How does a binder hold on to a surface that mixes acidic side chains, greasy ones and a strand of backbone? Carboxylates and backbone groups give up water reluctantly and need polar partners in exchange, while nonpolar groups need a close fit. That is the problem posed by this site on an Ada DNA repair metal-binding domain-containing protein from Pseudomonadota. The binder is a nanobody, numbered sequentially along its chain. Nothing here was measured: both structures and outcomes are computed predictions.

Target: MPIEDPSCEDPARLWRAVQTRDRTQDGAFVYGVRTTGIYCRPSCPSRLALRQHVTFHSDWIAAEADGLRACLRCRPREGTQAKS

Starting nanobody: DVQLVESGGGLVNPGGSLRLSCAASGRPLWNIVFGWFRQAPGKEREFVVAIKYKGILADAVSLEGRFTISRDNAKNTVYLQINSLRPEDTAVYYCASSMFVSMNQFIVQVFMNYWGQGTLVTVSS

Folding the sequences together gives this model.
């Protein structure tokens, strides 16, 4: 688990990582978009969804268990590739 | 920023039952994963059960279904029903939660973001 300090998992910090497309957070979580049913890595280049439609999931396994499908642009099942 | 307060612990006889409550407050609270853990004297904290918005996410196989979690989203409260109590169930029981709306079933057993202070359950011999 890349997040070691429980106080660091503030939803606003996760959302900021998505807004800035922070590649250092790829692999630490995925986010889902309720209106599309798609989940993405934080660095996904797609147009940002409205915050109210975004959910956070611990990883792609959790997101798919909730019925979301992988974004074809950012391919979030491929893990931490964004760090390369 | 999430506060969890457990209640309902106490002294019970073997074979008895108890229902623990975990009141959650703070923001955000909707649809997050909750879990129960316990720590017996001199032992490491161990996973009991976790729930996501709808349905049980994972439970400890060694407890053989004697522990049932439920949630009341309108009250932001999570419950743990403990049945067929045994002396080895004596422990401090902790409510915990995550900021995620879903978690990998294996990760949830070892990691949570927020923790309550615990409520003691004592099962007499």

At the outset, the nanobody's CDR3 loop runs from Met99, beside target Pro11 and Leu14, along the target's Thr55–His57 strand to Asn104, beside target Asp59. Each mutant is made from, and compared with, the best design so far.

Q: After Ser102Ala/Asn113Ser, does predicted binding go down?

A: Yes, sharply, and no reliable pose emerges. In CDR3, Ser102 hydrogen-bonds to target His57, Asp66 and the Ala62 backbone, and pairs its own backbone with Ser58. Asn113 only grazes target Glu9. Losing the hydroxyl at 102 is the likelier cause, though neither mutation is tested alone.

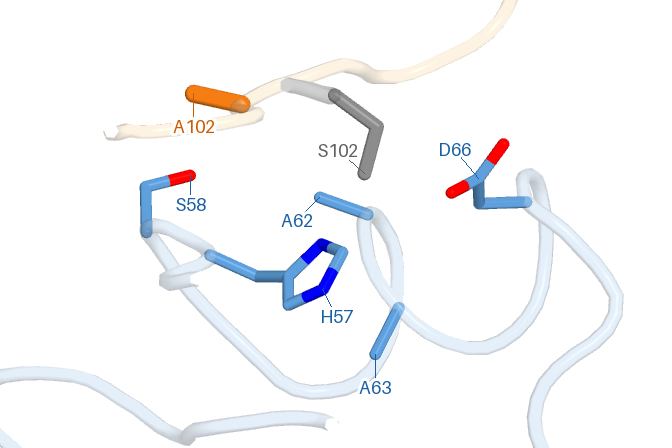
Ser102Ala near target His57, Ser58, Ala62 and Asp66, with the old side chain gray, the new one orange and target residues blue. The close-ups each come from a single predicted structure, whose polar contacts are dashed; a bond that most other predictions lack is treated as absent in the text.

Q: Is Trp30Glu/Met99Ile expected to bind better or worse?

A: Better; predicted binding improves, and both mutations carry forward. CDR1 position 30 has no lasting target contact either way. Ile99 keeps methionine's packing on target Glu9, Pro11 and Leu14 and trades Asp10 for Cys8, while binder Val101 gains packing on His57. A stiffer, branched hydrocarbon may suit this patch, but Glu30 could contribute indirectly.

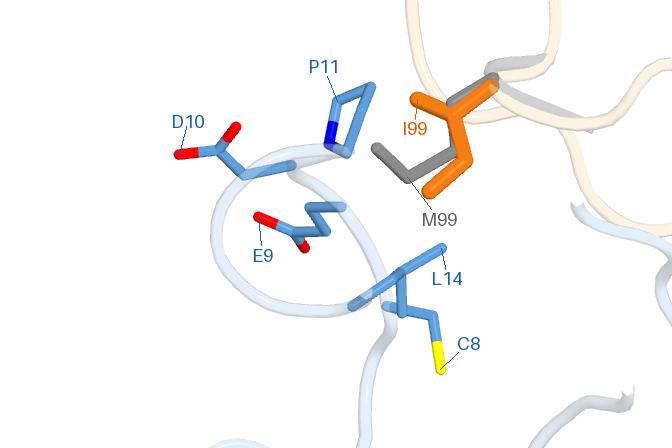
Met99Ile among target Cys8, Glu9, Asp10, Pro11 and Leu14.

Q: Is Ile99Trp/Phe100Ile/Val101Ile/Asn113Lys a predicted gain or loss?

A: Seemingly a heavy loss, with no dependable pose. Phe100 lies against target Leu14, Phe29, Phe56, His57 and Ser58, a largely nonpolar surface that isoleucine may cover poorly. Tryptophan may crowd position 99, Val101 sits on the target strand, and Asn113 had been hydrogen-bonding to the target's Cys8 backbone. Any of these changes could matter.

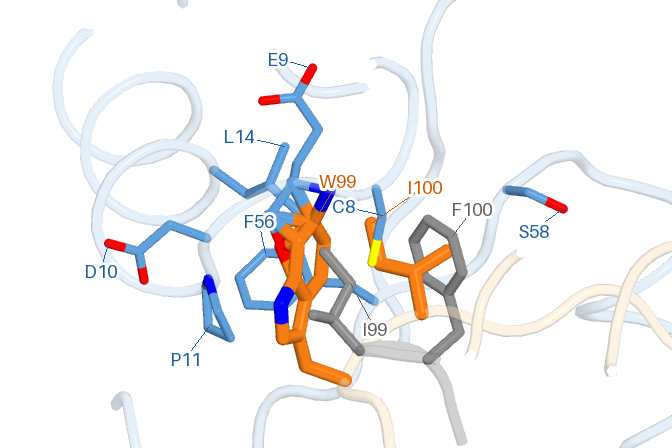
Ile99Trp and Phe100Ile near target Pro11, Leu14, Phe56 and Ser58.

Q: Does Arg27His/Asn104Thr favour or disfavour binding in the model?

A: It strongly disfavours it, and the pose shifts. CDR1 position 27 goes from brushing target Asp10 and Pro11 to brushing Arg51. Thr104 keeps asparagine's hydrogen bonds to target Ser58 and Asp59 but stops packing on Asp59. The target's Glu9 backbone swaps binder Tyr114 for Asn113 as its partner. These small changes do not explain so large a drop.

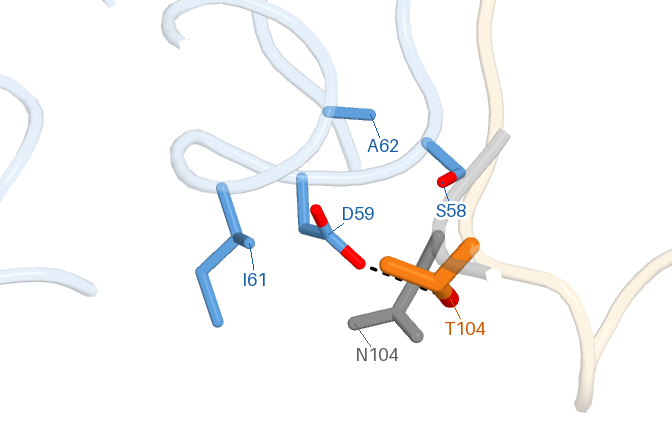
Asn104Thr beside target Ser58, Asp59, Ile61 and Ala62.

Q: If built, would Phe100Asn/Ser102His/Asn104Arg/Ile107Asn be expected to beat the best design so far?

A: Probably not; it falls far short and cannot be placed confidently. Asn100 offers a polar amide to a greasy surface, and His102 puts a ring where a small hydroxyl fitted. Arg104 might complement target Asp59, which Ile107 only skims, but the combination shows no benefit.

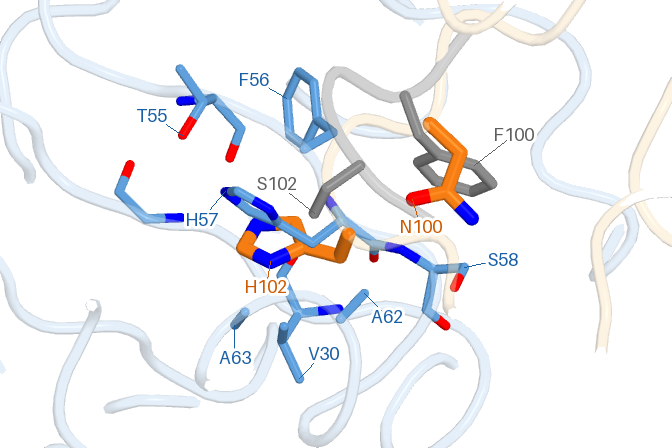
Phe100Asn and Ser102His overlaid on the earlier design's pose, near target Phe56, His57, Ser58 and Ala62.

Q: Does Arg27Leu/Lys52Val/Ser102His/Asn104Gly cost any predicted binding?

A: Yes, a great deal, and the pose becomes uncertain. Valine cannot make the salt bridge from CDR2's Lys52 to target Asp66, glycine has no side chain for target Asp59, and histidine may again overfill position 102. Arg27 had only a marginal contact to lose. The blame cannot be divided.

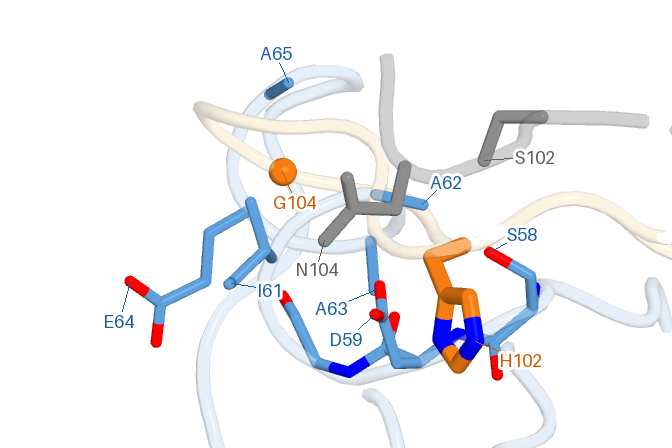
Ser102His and Asn104Gly overlaid on the earlier design's pose, near target Ser58, Asp59, Ile61 and Ala62.

Q: With Ile107Gln/Phe111Ile, does computed binding fall?

A: Yes, steeply, leaving no trustworthy pose. Contacts do not account for this, since Ile107 hardly reaches target Asp59 and Phe111 has no stable target contact. These hydrophobic CDR3 residues may instead support the shape of the loop.

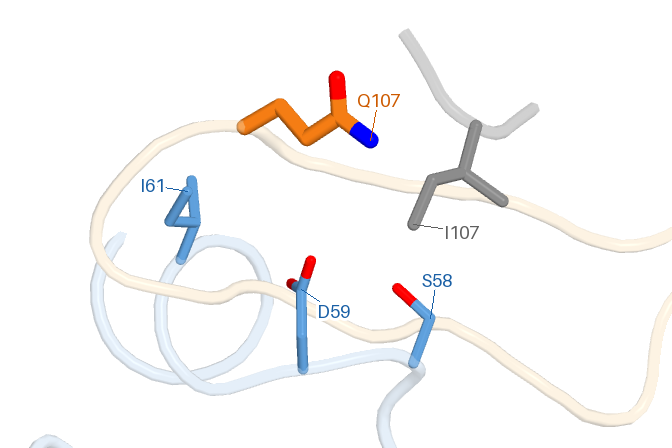
Ile107Gln overlaid on the earlier design's pose, near target Ser58, Asp59 and Ile61.

Q: Should Arg27Leu/Tyr114Phe bind better or worse?

A: Neither; the prediction is about the same, and the mutations are not kept. Phe114 lacks tyrosine's hydrogen bond to the target's Glu9 backbone, and Leu27 gives up arginine's faint contacts. Binder Pro28 and Leu29 now pack on target Pro11. Either the lost contacts matter little or the new packing offsets them.

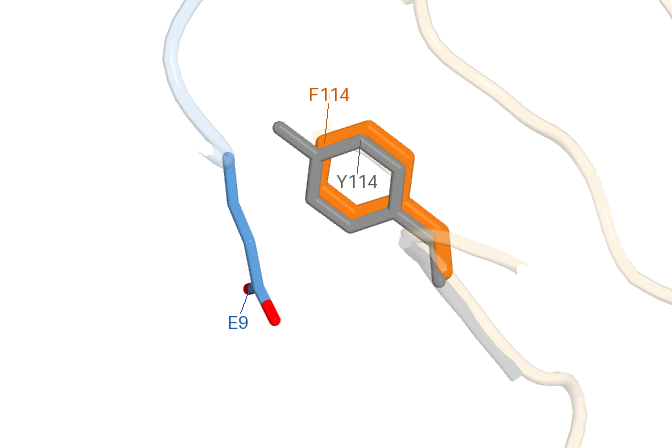
Tyr114Phe beside target Glu9.

Q: Does Phe100Val/Asn104Arg come out as a gain or a loss?

A: Seemingly a large loss of predicted binding, without a convincing pose. Valine is nonpolar but probably too short to span target Leu14, Phe29 and Phe56. Arginine is much longer than the asparagine that bonded to target Asp59, so it may also fit badly.

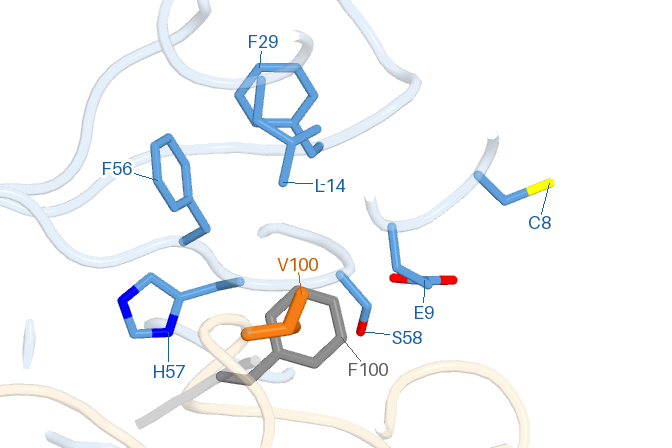
Phe100Val near target Leu14, Phe29, Phe56 and His57.

Q: What does Asn31Ile/Phe100Tyr/Ser102Tyr/Met103Asp do for modelled binding?

A: It disfavours binding markedly, and no clear pose forms. Tyr100 keeps a ring but adds a hydroxyl, Tyr102 is far bulkier than serine, and Asp103 replaces packing on target Ser58 with a negative charge near Asp59. CDR1's Asn31 had no persistent contact. With so many changes, tyrosine at 100 cannot be judged separately.

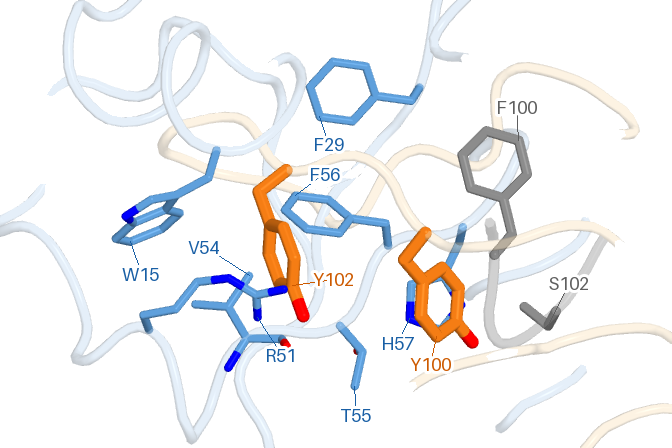
Phe100Tyr and Ser102Tyr overlaid on the earlier design's pose, near target Phe29, Thr55, Phe56 and His57.

Q: Would Phe100Leu/Ser102Asp/Asn104His/Asn113Phe be predicted to outdo the best design so far?

A: Probably not; it trails badly and has no settled pose. Asp102 brings a carboxylate near target Asp66 and cannot donate a hydrogen bond as serine does. Leu100 loses the flat ring, His104 adds bulk by target Asp59, and Phe113 has no polar group for the target's Cys8 backbone. Each could contribute.

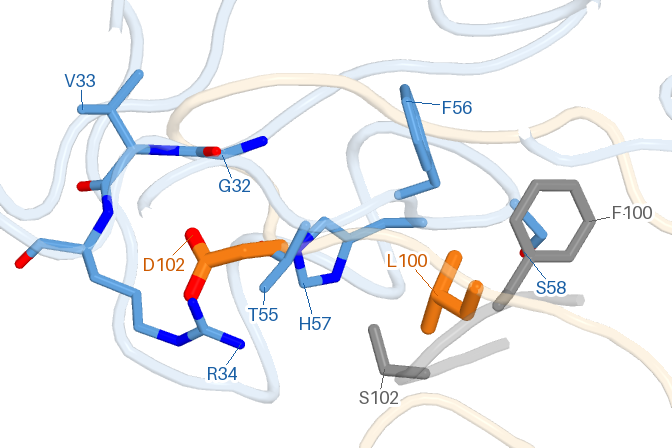
Phe100Leu and Ser102Asp overlaid on the earlier design's pose, near target Thr55, Phe56, His57 and Ser58.

Q: Does Gly26Glu/Val101Leu/Ser102Thr/Asn104Ser cost anything in predicted binding?

A: No, it gains, and all four mutations carry forward. Thr102 keeps serine's hydrogen bonds and adds packing on target His57 and Asp66, plausibly through its extra methyl. Leu101 preserves packing on target Thr55 and His57 and backbone pairing with Phe56. Ser104 still bonds to target Ser58 and Asp59 but now packs on Ile61. CDR1 position 26 remains without steady contact.

Elsewhere, binder Tyr53 hydrogen-bonds to and packs on target Asp66, while the Lys52 salt bridge and Tyr114's bond to Glu9 disappear. Added packing with the backbone pairing intact may explain the gain, but no single mutation can be credited.

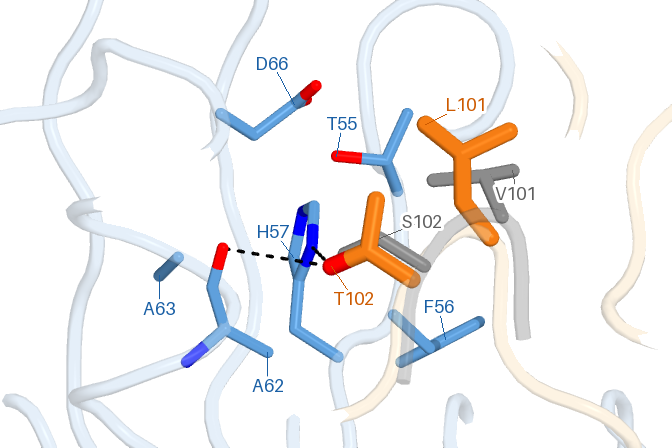
Ser102Thr and Val101Leu beside target Thr55, Phe56, His57, Ala62 and Asp66.

Q: After Leu101Phe/Thr102Val, is binding predicted to drop?

A: Yes, by a wide margin, and the pose is no longer reliable. Valine has nearly threonine's shape but no hydroxyl for target His57 or the Ala62 backbone. This echoes the alanine mutant, although Phe101 might also crowd target Thr55 and His57.

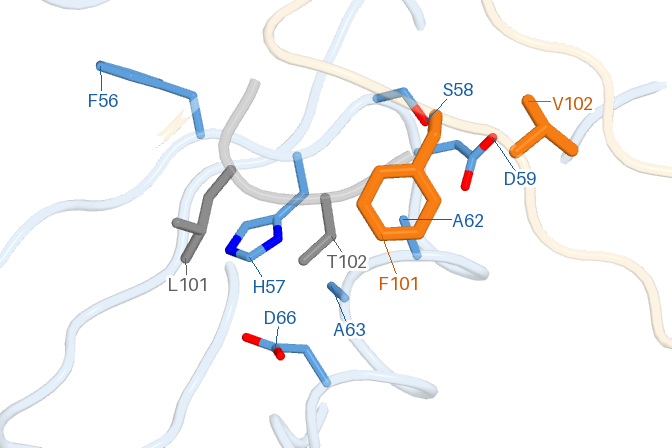
Leu101Phe and Thr102Val overlaid on the earlier design's pose, near target Phe56, His57, Ala62 and Asp66.

Q: Does the model expect Tyr53Glu/Phe100His to bind better or worse?

A: Much worse, with no confident placement. Glu53 puts a like charge where tyrosine bonded to target Asp66, which probably repels. His100 is aromatic but smaller and more polar than phenylalanine, and may suit target Leu14 and Phe29 less well.

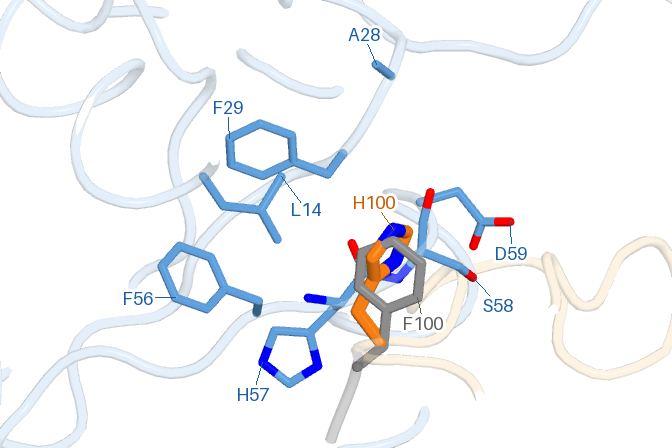
Phe100His near target Leu14, Phe29, Phe56 and His57.

Q: Is Tyr53Trp/Phe100Lys/Ser104Tyr/Asn113Arg a computed gain or loss?

A: Seemingly a severe loss, with the pose unresolved. Lys100 would bring charge onto the nonpolar patch. Trp53 removes the hydroxyl available to target Asp66, Tyr104 may crowd target Ile61, and Arg113 replaces an asparagine now bonded to target Glu9. Extra positive charge does not rescue this combination.

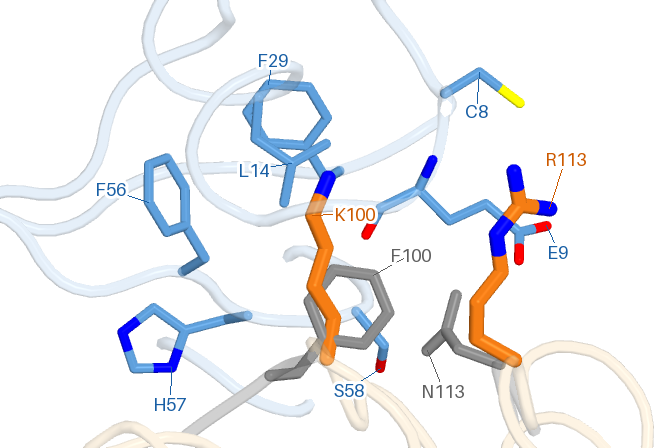
Phe100Lys and Asn113Arg near target Glu9, Leu14, Phe29 and Phe56.

Q: Does Phe100His/Ile107Lys favour or disfavour predicted binding?

A: It disfavours it greatly, and again no firm pose appears. His100 recurs with Tyr53 intact, adding to the suspicion that phenylalanine's packing matters. However, Ile107, which only grazes target Ser58 and Asp59, also turns polar, and every mutant altering it fares badly.

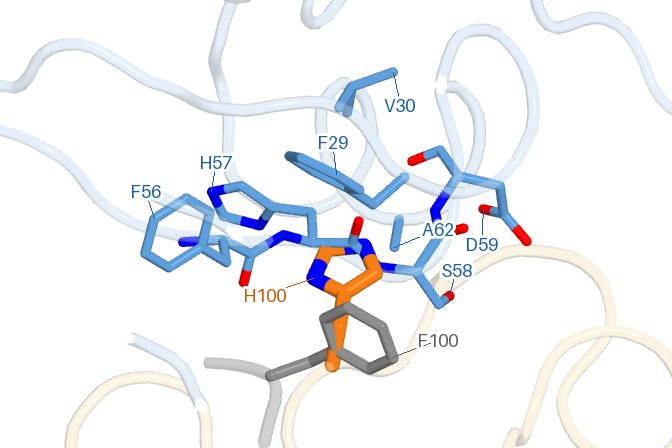
Phe100His overlaid on the earlier design's pose, near target Phe29, Phe56, His57 and Ser58.

The best design overall carries Gly26Glu/Trp30Glu/Met99Ile/Val101Leu/Ser102Thr/Asn104Ser. Its modelled interface is confident, and its predicted binding is far better than the starting nanobody's.

Final nanobody: DVQLVESGGGLVNPGGSLRLSCAASERPLENIVFGWFRQAPGKEREFVVAIKYKGILADAVSLEGRFTISRDNAKNTVYLQINSLRPEDTAVYYCASSIFLTMSQFIVQVFMNYWGQGTLVTVSS

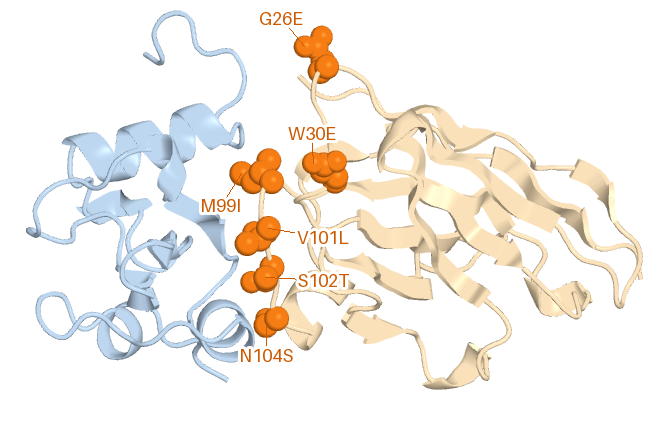
The final complex, with the target pale blue, the binder pale orange and side chains that differ from the start as orange spheres.

For this target, the predictions favour a CDR3 whose backbone pairs with target Phe56 and Ser58 through binder positions 101 and 102. Around that pairing they favour isoleucine at 99 against target Pro11 and Leu14, phenylalanine at 100 against Leu14, Phe29 and Phe56, and an aliphatic residue such as leucine at 101 over Thr55 and His57. Position 102 appears to need a small hydroxyl side chain for target His57 and the Ala62 backbone, with threonine in the best design. Binder Met103 packs on target Ser58, while the acidic residues find neutral partners: binder Ser104 for Asp59, Tyr53 for Asp66 and Asn113 for Glu9.

The predictions argue against replacing Phe100, putting bulk, charge or a plain hydrocarbon at 102, placing large residues at 104, adding carboxylates near target Asp59 or Asp66, and making Ile107 polar. Every mutant changes several residues, so these preferences are inferred from combinations.